The target is fibrinogen-binding protein from Staphylococcus aureus, possibly just one domain of it. Its site combines strands rich in aromatic side chains with a helix and nearby loops that offer hydrophobic groups, charges and backbone hydrogen bonds. All structures here are predicted, and every outcome rests on a computed assessment of the interface, not a measurement.

Target sequence: SEGYGPREKKPVSINHNIVEYNDGTFKYQSRPKFNSTPKYIKFKHDYNILEFNDGTFEYGARPQFNKPAAKTDATIKKEQKLIQAQNLVREFEKTHTVSAHRKAQKAVNLVSFEYKVKKMVLQERIDNVLKQGLVK

The starting binder, a three-helix minibinder of 77 residues: SKAEKEERTRRRLIALLKFLMREVAKIFPRLSDDNKVEARALRKYSRESIASGNIAELRIAIRQHARFMEELAEQQQ

The two are predicted to dock like this:
């Protein structure tokens, strides 16, 4: 857009679904078309996720999600436990043995709660093998 | 007050998490089968976190969304 050039009326307030313009007029909006109100960052959230003044969100910069920082020893250990659990679940899926089940379940139980979604997926994989029955 | 700040934080985290859920929903049909499984688990945990309003859980859900998107970007490289 041309921004808020002087020939166009500019929003001066927005209250729910009602937009007030600088000429004193009002408009009900369900989805405003704003060429006259600049979009600006209201908040910058963790992981460079930006919250704008219109209530929308965007990722700030691609691909800064994986911008490397030195990992702490604690983080490395947590990642190693996740990797071990992934490997042991994979072995359980190949073998279907009671021993492989015990190892996989123990490893998944040790995965940090901060990896809850990964942990949930691993548990579903274990449960699926259990539904098929175990050998030995 | 501390209670008021905590409630504003909760509302803000829920709004952010709902945005992330909508972003994943937009791409869901094009995800691989393995990524769809993770996306479903992510949605389930996110909905549970919103229902509980637990700030620690909400932050974990947001971080898991960010990790999911990062992994997708790496797969497309």
């Amino acid at each position: 857009s041309e921004g808020y050039g002087p020939r166009e009326k500019k929003p001066v307030s927005i209250n729910h679904n009602i937009v007030e313009y600088n000429d004193g007029t009002f408009k009900y909006q369900s989805r405003p078309k704003f060429n006259s109100t600049p979009k600006y960052i209201k908040f910058k959230h963790d992981y460079n996720i930006l919250e704008f003044n219109d209530g929308t969100f965007e990722y700030g910069a691609r691909p800064q999600f994986n911008k490397p920082a030195a990992k702490t020893d604690a983080t490395i250990k947590k990642e190693q436990k996740l990797i071990q659990a992934q490997n042991l679940v994979r072995e359980f899926e190949k073998t279907h043995t009671v021993s492989a089940h015990r190892k996989a379940q123990k490893a998944v139980n040790l995965v940090s709660f901060e990896y809850k979604v990964k942990k949930m997926v691993l548990q579903e994989r274990i449960d699926n093998v259990l539904k098929q029955g175990l050998v030995k | 007050s501390k209670a008021e700040k905590e409630e504003r934080t909760r509302r803000r985290l829920i709004a952010l998490l709902k945005f992330l859920m909508r972003e994943v929903a937009k791409i869901f049909p094009r995800l691989s089968d393995d990524n769809k499984v993770e996306a479903r688990a992510l949605r389930k945990y996110s909905r549970e976190s919103i229902a509980s309003g637990n700030i620690a859980e909400l932050r974990i859900a947001i971080r898991q969304h960010a990790r999911f998107m990062e992994e997708l970007a790496e797969q497309q490289q």

Each candidate carries substitutions in the binder and is compared with the parent, the best design so far.

## Position 63

Q: Arg63, on the binder's third helix, rests against target Tyr47. What follows from changing arginine 63 to phenylalanine?

A: The prediction is essentially unchanged, and the parent stays. The ring touches target Tyr47 and Phe65, but the binder shifts and its first helix loses contacts with target Phe43 and His45, perhaps cancelling any gain.

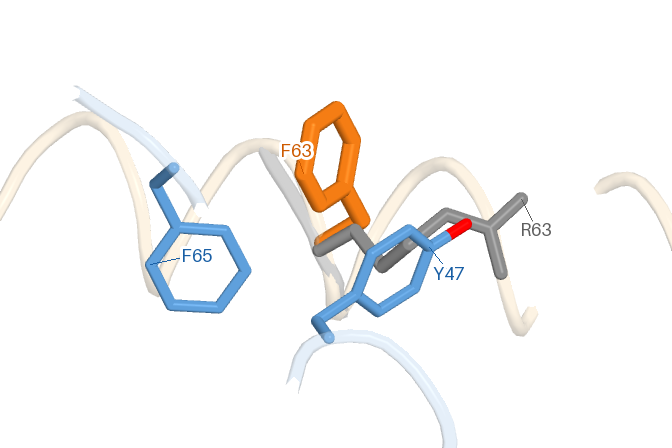
Arginine 63 to phenylalanine near target Tyr47 and Phe65, with the old side chain gray (overlaid on the new pose), the new one orange and target residues blue. Dashes in these pictures mark polar contacts in a single prediction; some don't hold up in repeat predictions, and the text doesn't count them.

## Positions 19 and 37

Q: First-helix Phe19 touches target Ile49 and Phe57, and second-helix Val37 touches target Val121. What about phenylalanine 19 to tyrosine with valine 37 to isoleucine?

A: The pair is predicted to be tolerated, without displacing the parent. The tyrosine meets target Phe57 and Glu58, while the isoleucine stays on Val121. Both probably preserve enough of the original chemistry.

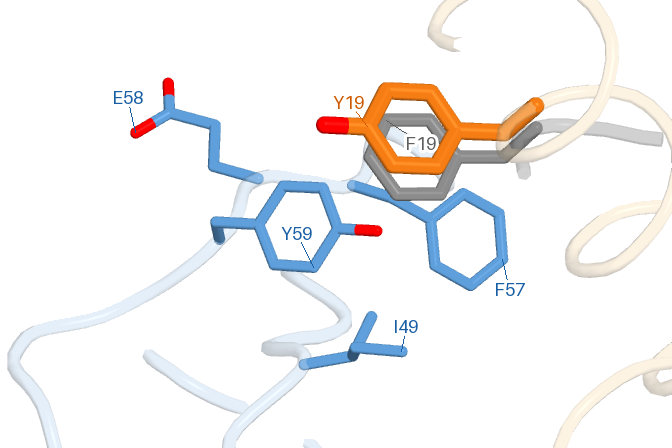
Phenylalanine 19 to tyrosine, with target Ile49, Phe57, Glu58 and Tyr59.

## Position 42

Q: Leu42, on the binder's second helix, lies against target Val117. How does leucine 42 to valine fare?

A: It comes out level in the prediction and is not kept. Valine still reaches Val117, so a shorter hydrophobic side chain seems sufficient.

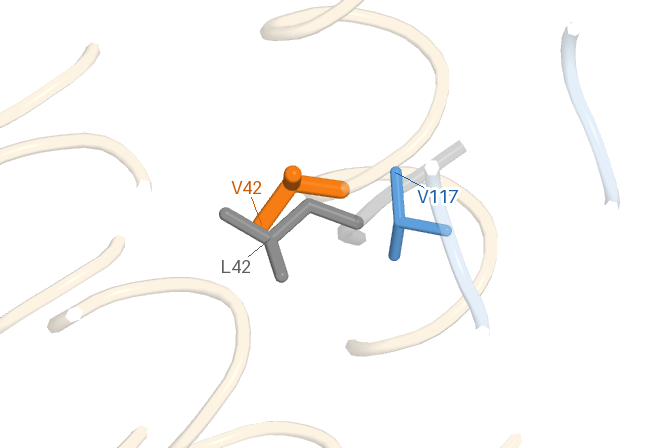
Leucine 42 to valine beside target Val117.

## Positions 16 and 59

Q: First-helix Leu16 contacts target His45, Ile49 and Phe57, while third-helix Arg59 has no consistent partner. What do leucine 16 to isoleucine and arginine 59 to lysine do?

A: The modelled interface holds steady, as does the parent. The isoleucine keeps target His45 and Phe57 but loses Ile49, and the lysine also lacks a partner. These substitutions may be too conservative to matter.

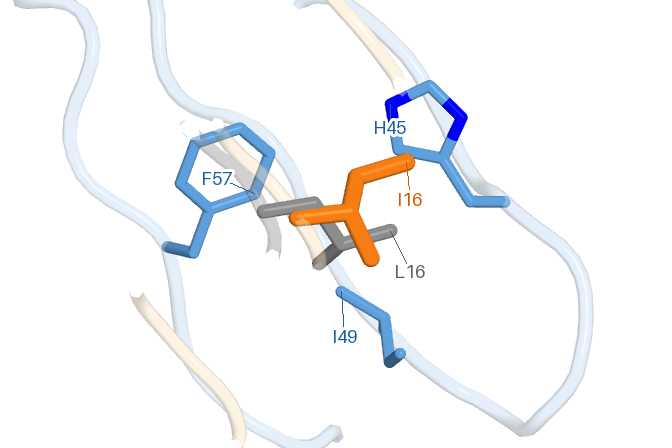
Leucine 16 to isoleucine, with target His45, Ile49 and Phe57.

## Position 16

Q: With binder Leu16 still against target His45, Ile49 and Phe57, what is the effect of leucine 16 to tryptophan?

A: It is predicted to be neutral, so the parent remains. The binder repositions, placing the tryptophan on target Phe57 and Glu58. The bulky ring apparently exchanges one set of contacts for a comparable one.

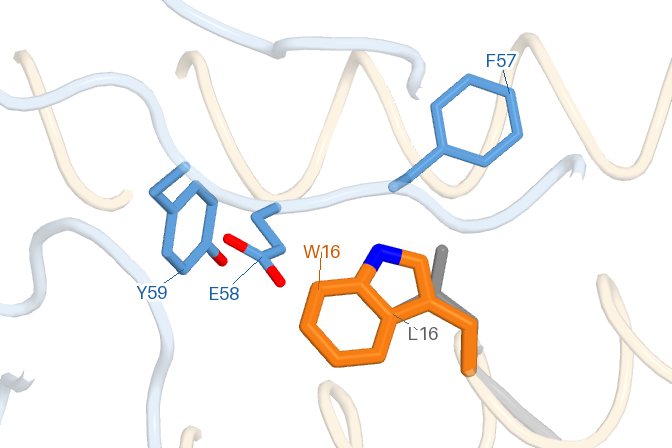
Leucine 16 to tryptophan, overlaid in the new pose, with target Phe57, Glu58 and Tyr59.

## Positions 63 and 64

Q: Binder Arg63 touches target Tyr47. Its neighbor Gln64 hydrogen-bonds to the backbone of target Glu114 and touches Tyr115 and Val117. What happens with arginine 63 to serine and glutamine 64 to asparagine?

A: The modelled interface improves, and this candidate becomes the parent. Binder Ser63 keeps the Tyr47 contact, and Asn64 hydrogen-bonds to the target backbone at both Glu114 and Val117. Binder Arg67 gains a backbone hydrogen bond and a salt bridge with target Glu114. Shorter side chains may let this polar network settle, though neither substitution can be credited alone.

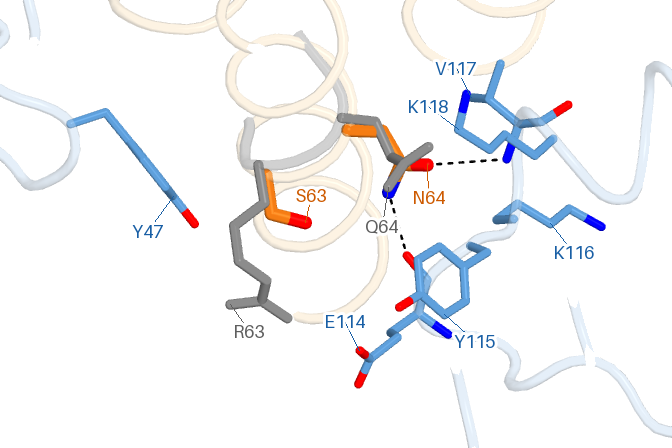
Arginine 63 to serine and glutamine 64 to asparagine, with target Tyr47 and Glu114 through Lys118.

## Positions 64 and 73

Q: Binder Asn64 bonds to the target backbone at Glu114 and Val117, while Ala73, further along its helix, makes no lasting contact. Where do asparagine 64 to glutamine and alanine 73 to aspartate lead?

A: This candidate comes out behind in the prediction and is dropped. The glutamine keeps both bonds and the aspartate forms a salt bridge with target Arg62, but binder Arg67 loses target Glu114 and Tyr115. The longer amide may disturb that arginine, although the aspartate could also contribute.

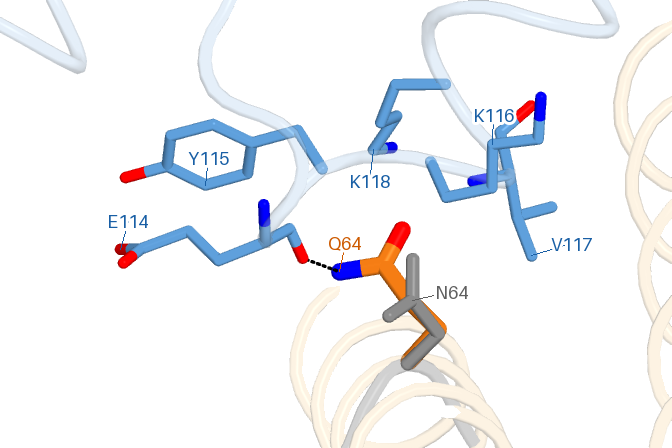
Asparagine 64 to glutamine beside target Glu114 through Lys118.

## Position 16 again

Q: Binder Leu16 touches target His45, Ile49 and Phe57 in this parent too. How does leucine 16 to phenylalanine compare?

A: The prediction barely moves, and the parent is retained. The binder shifts, and the ring lands on target Ile18 and Phe26 while binder Ala15 and Phe19 leave target Phe57. The strands seem to accept several similar hydrophobic arrangements.

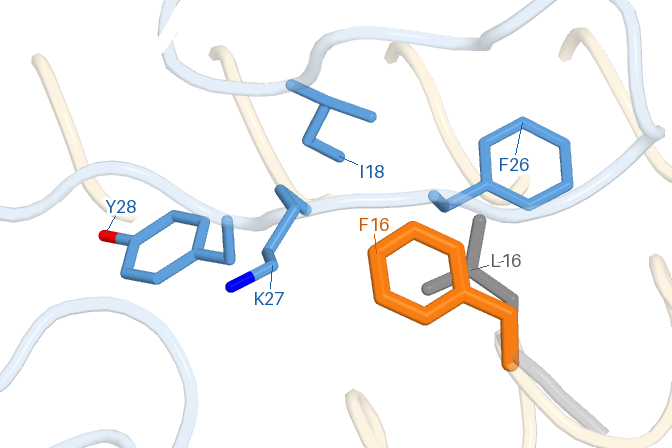
Leucine 16 to phenylalanine, overlaid in the new pose, with target Ile18, Phe26, Lys27 and Tyr28.

## Positions 60 and 63

Q: On the binder's third helix, Ile60 meets target Phe113 and Ser63 meets target Tyr47. What of isoleucine 60 to methionine with serine 63 to tyrosine?

A: The modelled interface deteriorates slightly, and neither is kept. Both new side chains add contact with target Glu114, and the methionine also reaches Lys116. However, binder Asn64 and Arg67 lose their hydrogen bonds to the Glu114 backbone, which may outweigh the extra packing.

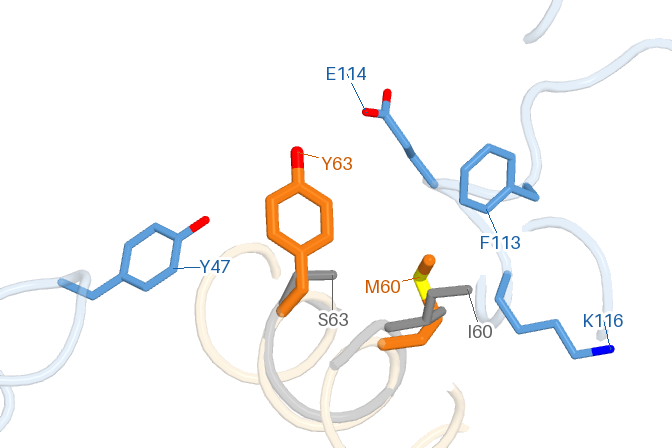
Isoleucine 60 to methionine and serine 63 to tyrosine, with target Tyr47, Phe113, Glu114 and Lys116.

## Position 23

Q: Glu23, on the binder's first helix, leans on target Tyr59. What does glutamate 23 to isoleucine bring?

A: It is predicted to be tolerated without gain, leaving the parent in place. Isoleucine contacts target Phe26 as well as Tyr59, but binder Leu16 loses target Ile49 amid other rearrangements that plausibly balance out.

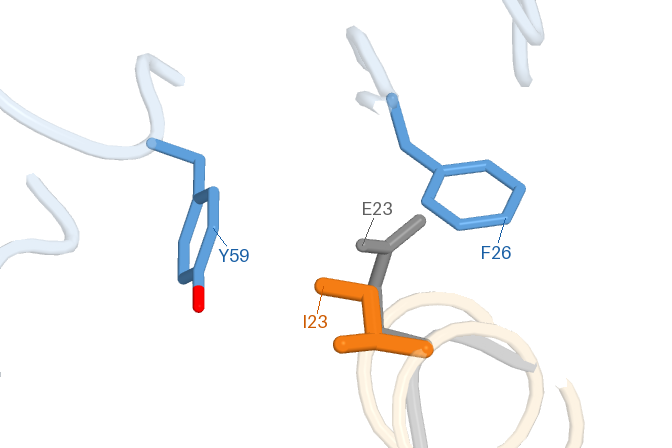
Glutamate 23 to isoleucine, overlaid in the new pose, with target Phe26 and Tyr59.

## Position 64

Q: Binder Asn64 touches target Val117 and bonds to the backbone there and at Glu114. What results from asparagine 64 to phenylalanine?

A: The substitution is predicted to destabilize the complex and is set aside. The ring contacts target Phe113, Glu114, Lys116 and Val117 but cannot make the amide's hydrogen bonds, and binder Arg67 loses its backbone bond too. Packing appears a poor replacement for polar pairing here.

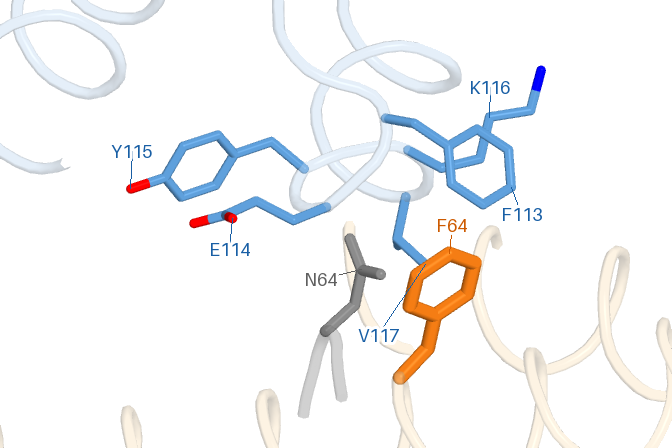
Asparagine 64 to phenylalanine beside target Phe113 through Val117.

## Positions 19 and 20

Q: Binder Phe19 spans target Ile49, Phe57, Glu58 and Tyr59, and binder Leu20 also touches Ile49. How do phenylalanine 19 to leucine and leucine 20 to valine fare?

A: They tie with the parent in the prediction and are not adopted. In a shifted pose, the leucine retains target Ile49 and Phe57, and the valine finds Tyr28. Repositioning may compensate for their smaller size.

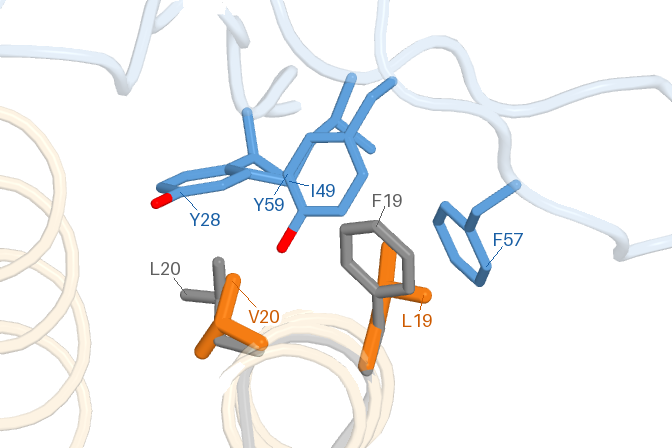
Phenylalanine 19 to leucine and leucine 20 to valine, overlaid in the new pose, with target Tyr28, Ile49, Phe57 and Tyr59.

## Positions 12 and 64

Q: First-helix Arg12 touches target His45 and forms a salt bridge with Glu51, close to the like-charged Lys42. Binder Asn64 bonds to the target backbone at Glu114 and Val117. What follows from arginine 12 to alanine with asparagine 64 to glutamine?

A: The combination is predicted to be damaging, so the parent stands. As the binder shifts, the alanine touches target His45, Ile49 and Phe57, and its backbone bonds to target Tyr4. The glutamine bonds to the target backbone at Glu114 and Lys118. The lost salt bridge, the longer amide or both could be responsible.

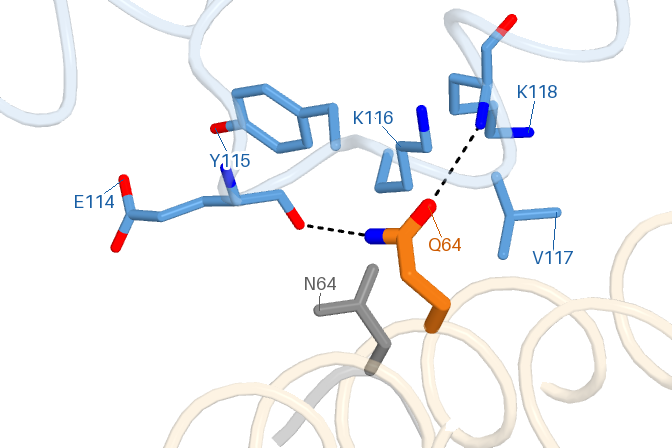
Asparagine 64 to glutamine, with target Glu114 through Lys118.

## Position 70

Q: Glu70, on the binder's third helix, only grazes target Tyr47. What does glutamate 70 to arginine do?

A: It is predicted to stabilize the complex and is carried forward in a new parent. The arginine lies against target Tyr47 and Phe65, while binder Ala41 and Lys44 gain contact with target Met120. Arginine's long chain and flat, positive tip probably suit aromatic rings better than a carboxylate does.

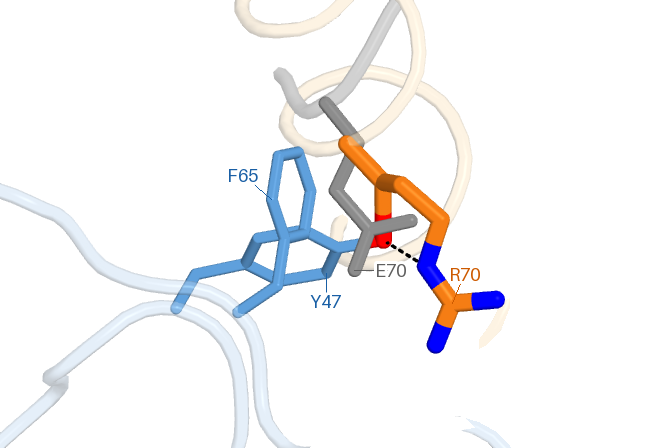
Glutamate 70 to arginine beside target Tyr47 and Phe65.

## Positions 16 and 45

Q: Binder Leu16 now touches only target Phe57, and second-helix Tyr45 rests on target Lys116 and Met120. What about leucine 16 to phenylalanine with tyrosine 45 to phenylalanine?

A: The pair comes out slightly ahead in the prediction and becomes the parent. With the binder repositioned, its Phe16 sits among target Tyr28, Ile49, Phe57 and Tyr59, and its Phe45 adds target Phe113. Broader aromatic packing may explain the gain. Phe16 alone is neutral in an earlier parent and Phe45 is never tried alone, so the credit cannot be divided.

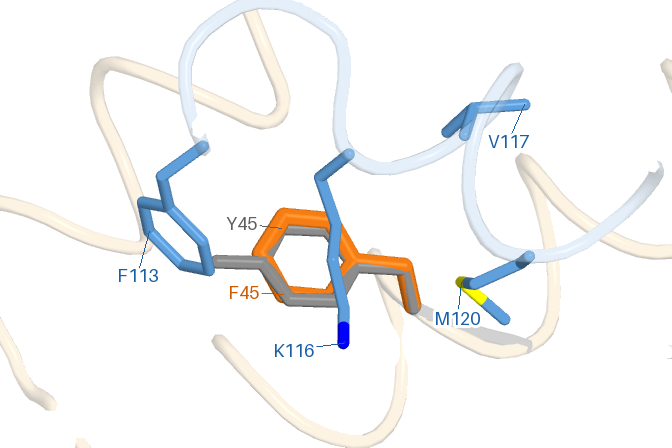
Tyrosine 45 to phenylalanine, overlaid in the new pose, with target Phe113, Lys116, Val117 and Met120.

## What the predictions favor

The best design of the series carries Phe16, Phe45, Ser63, Asn64 and Arg70. It comes out far ahead of the start in the prediction, with a confidently modelled interface.

Its sequence: SKAEKEERTRRRLIAFLKFLMREVAKIFPRLSDDNKVEARALRKFSRESIASGNIAELRIAISNHARFMRELAEQQQ

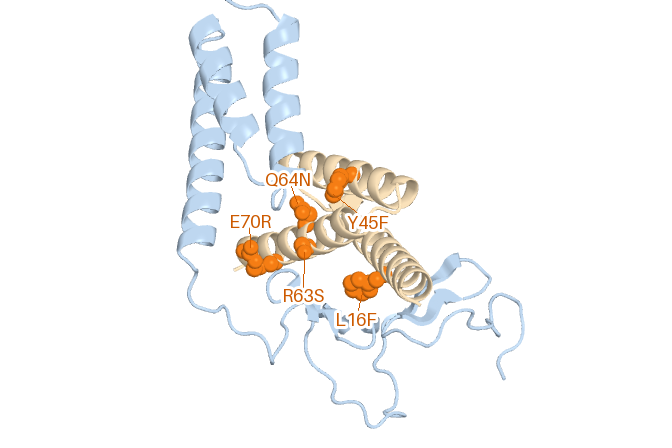
The whole final complex, with the target pale blue, the binder pale orange and side chains that differ from the start as orange spheres.

The predictions most clearly favor a polar connection to the target backbone at Glu114 and Val117, made by a short amide at binder position 64 and supported by Arg67, with a small Ser63 alongside. They also prefer arginine to glutamate at binder position 70, which in the final pose touches target Tyr47 and forms a salt bridge with Asp46.

Elsewhere they favor mainly hydrophobic packing. Binder positions 16, 19 and 20 cover the target's strands and tolerate varied sizes, while positions 37, 42 and 45 cover target Val121, Val117 and Met120. Phenylalanines at 16 and 45 together have a slight edge. Binder Glu38 and Glu71 pair with target Lys118, though no candidate tests them.

The choices to avoid, on these predictions, are phenylalanine at binder position 64 and, less certainly, glutamine there or methionine 60 combined with tyrosine 63. Extra contacts do not appear to repay the loss of hydrogen bonds to this target's backbone.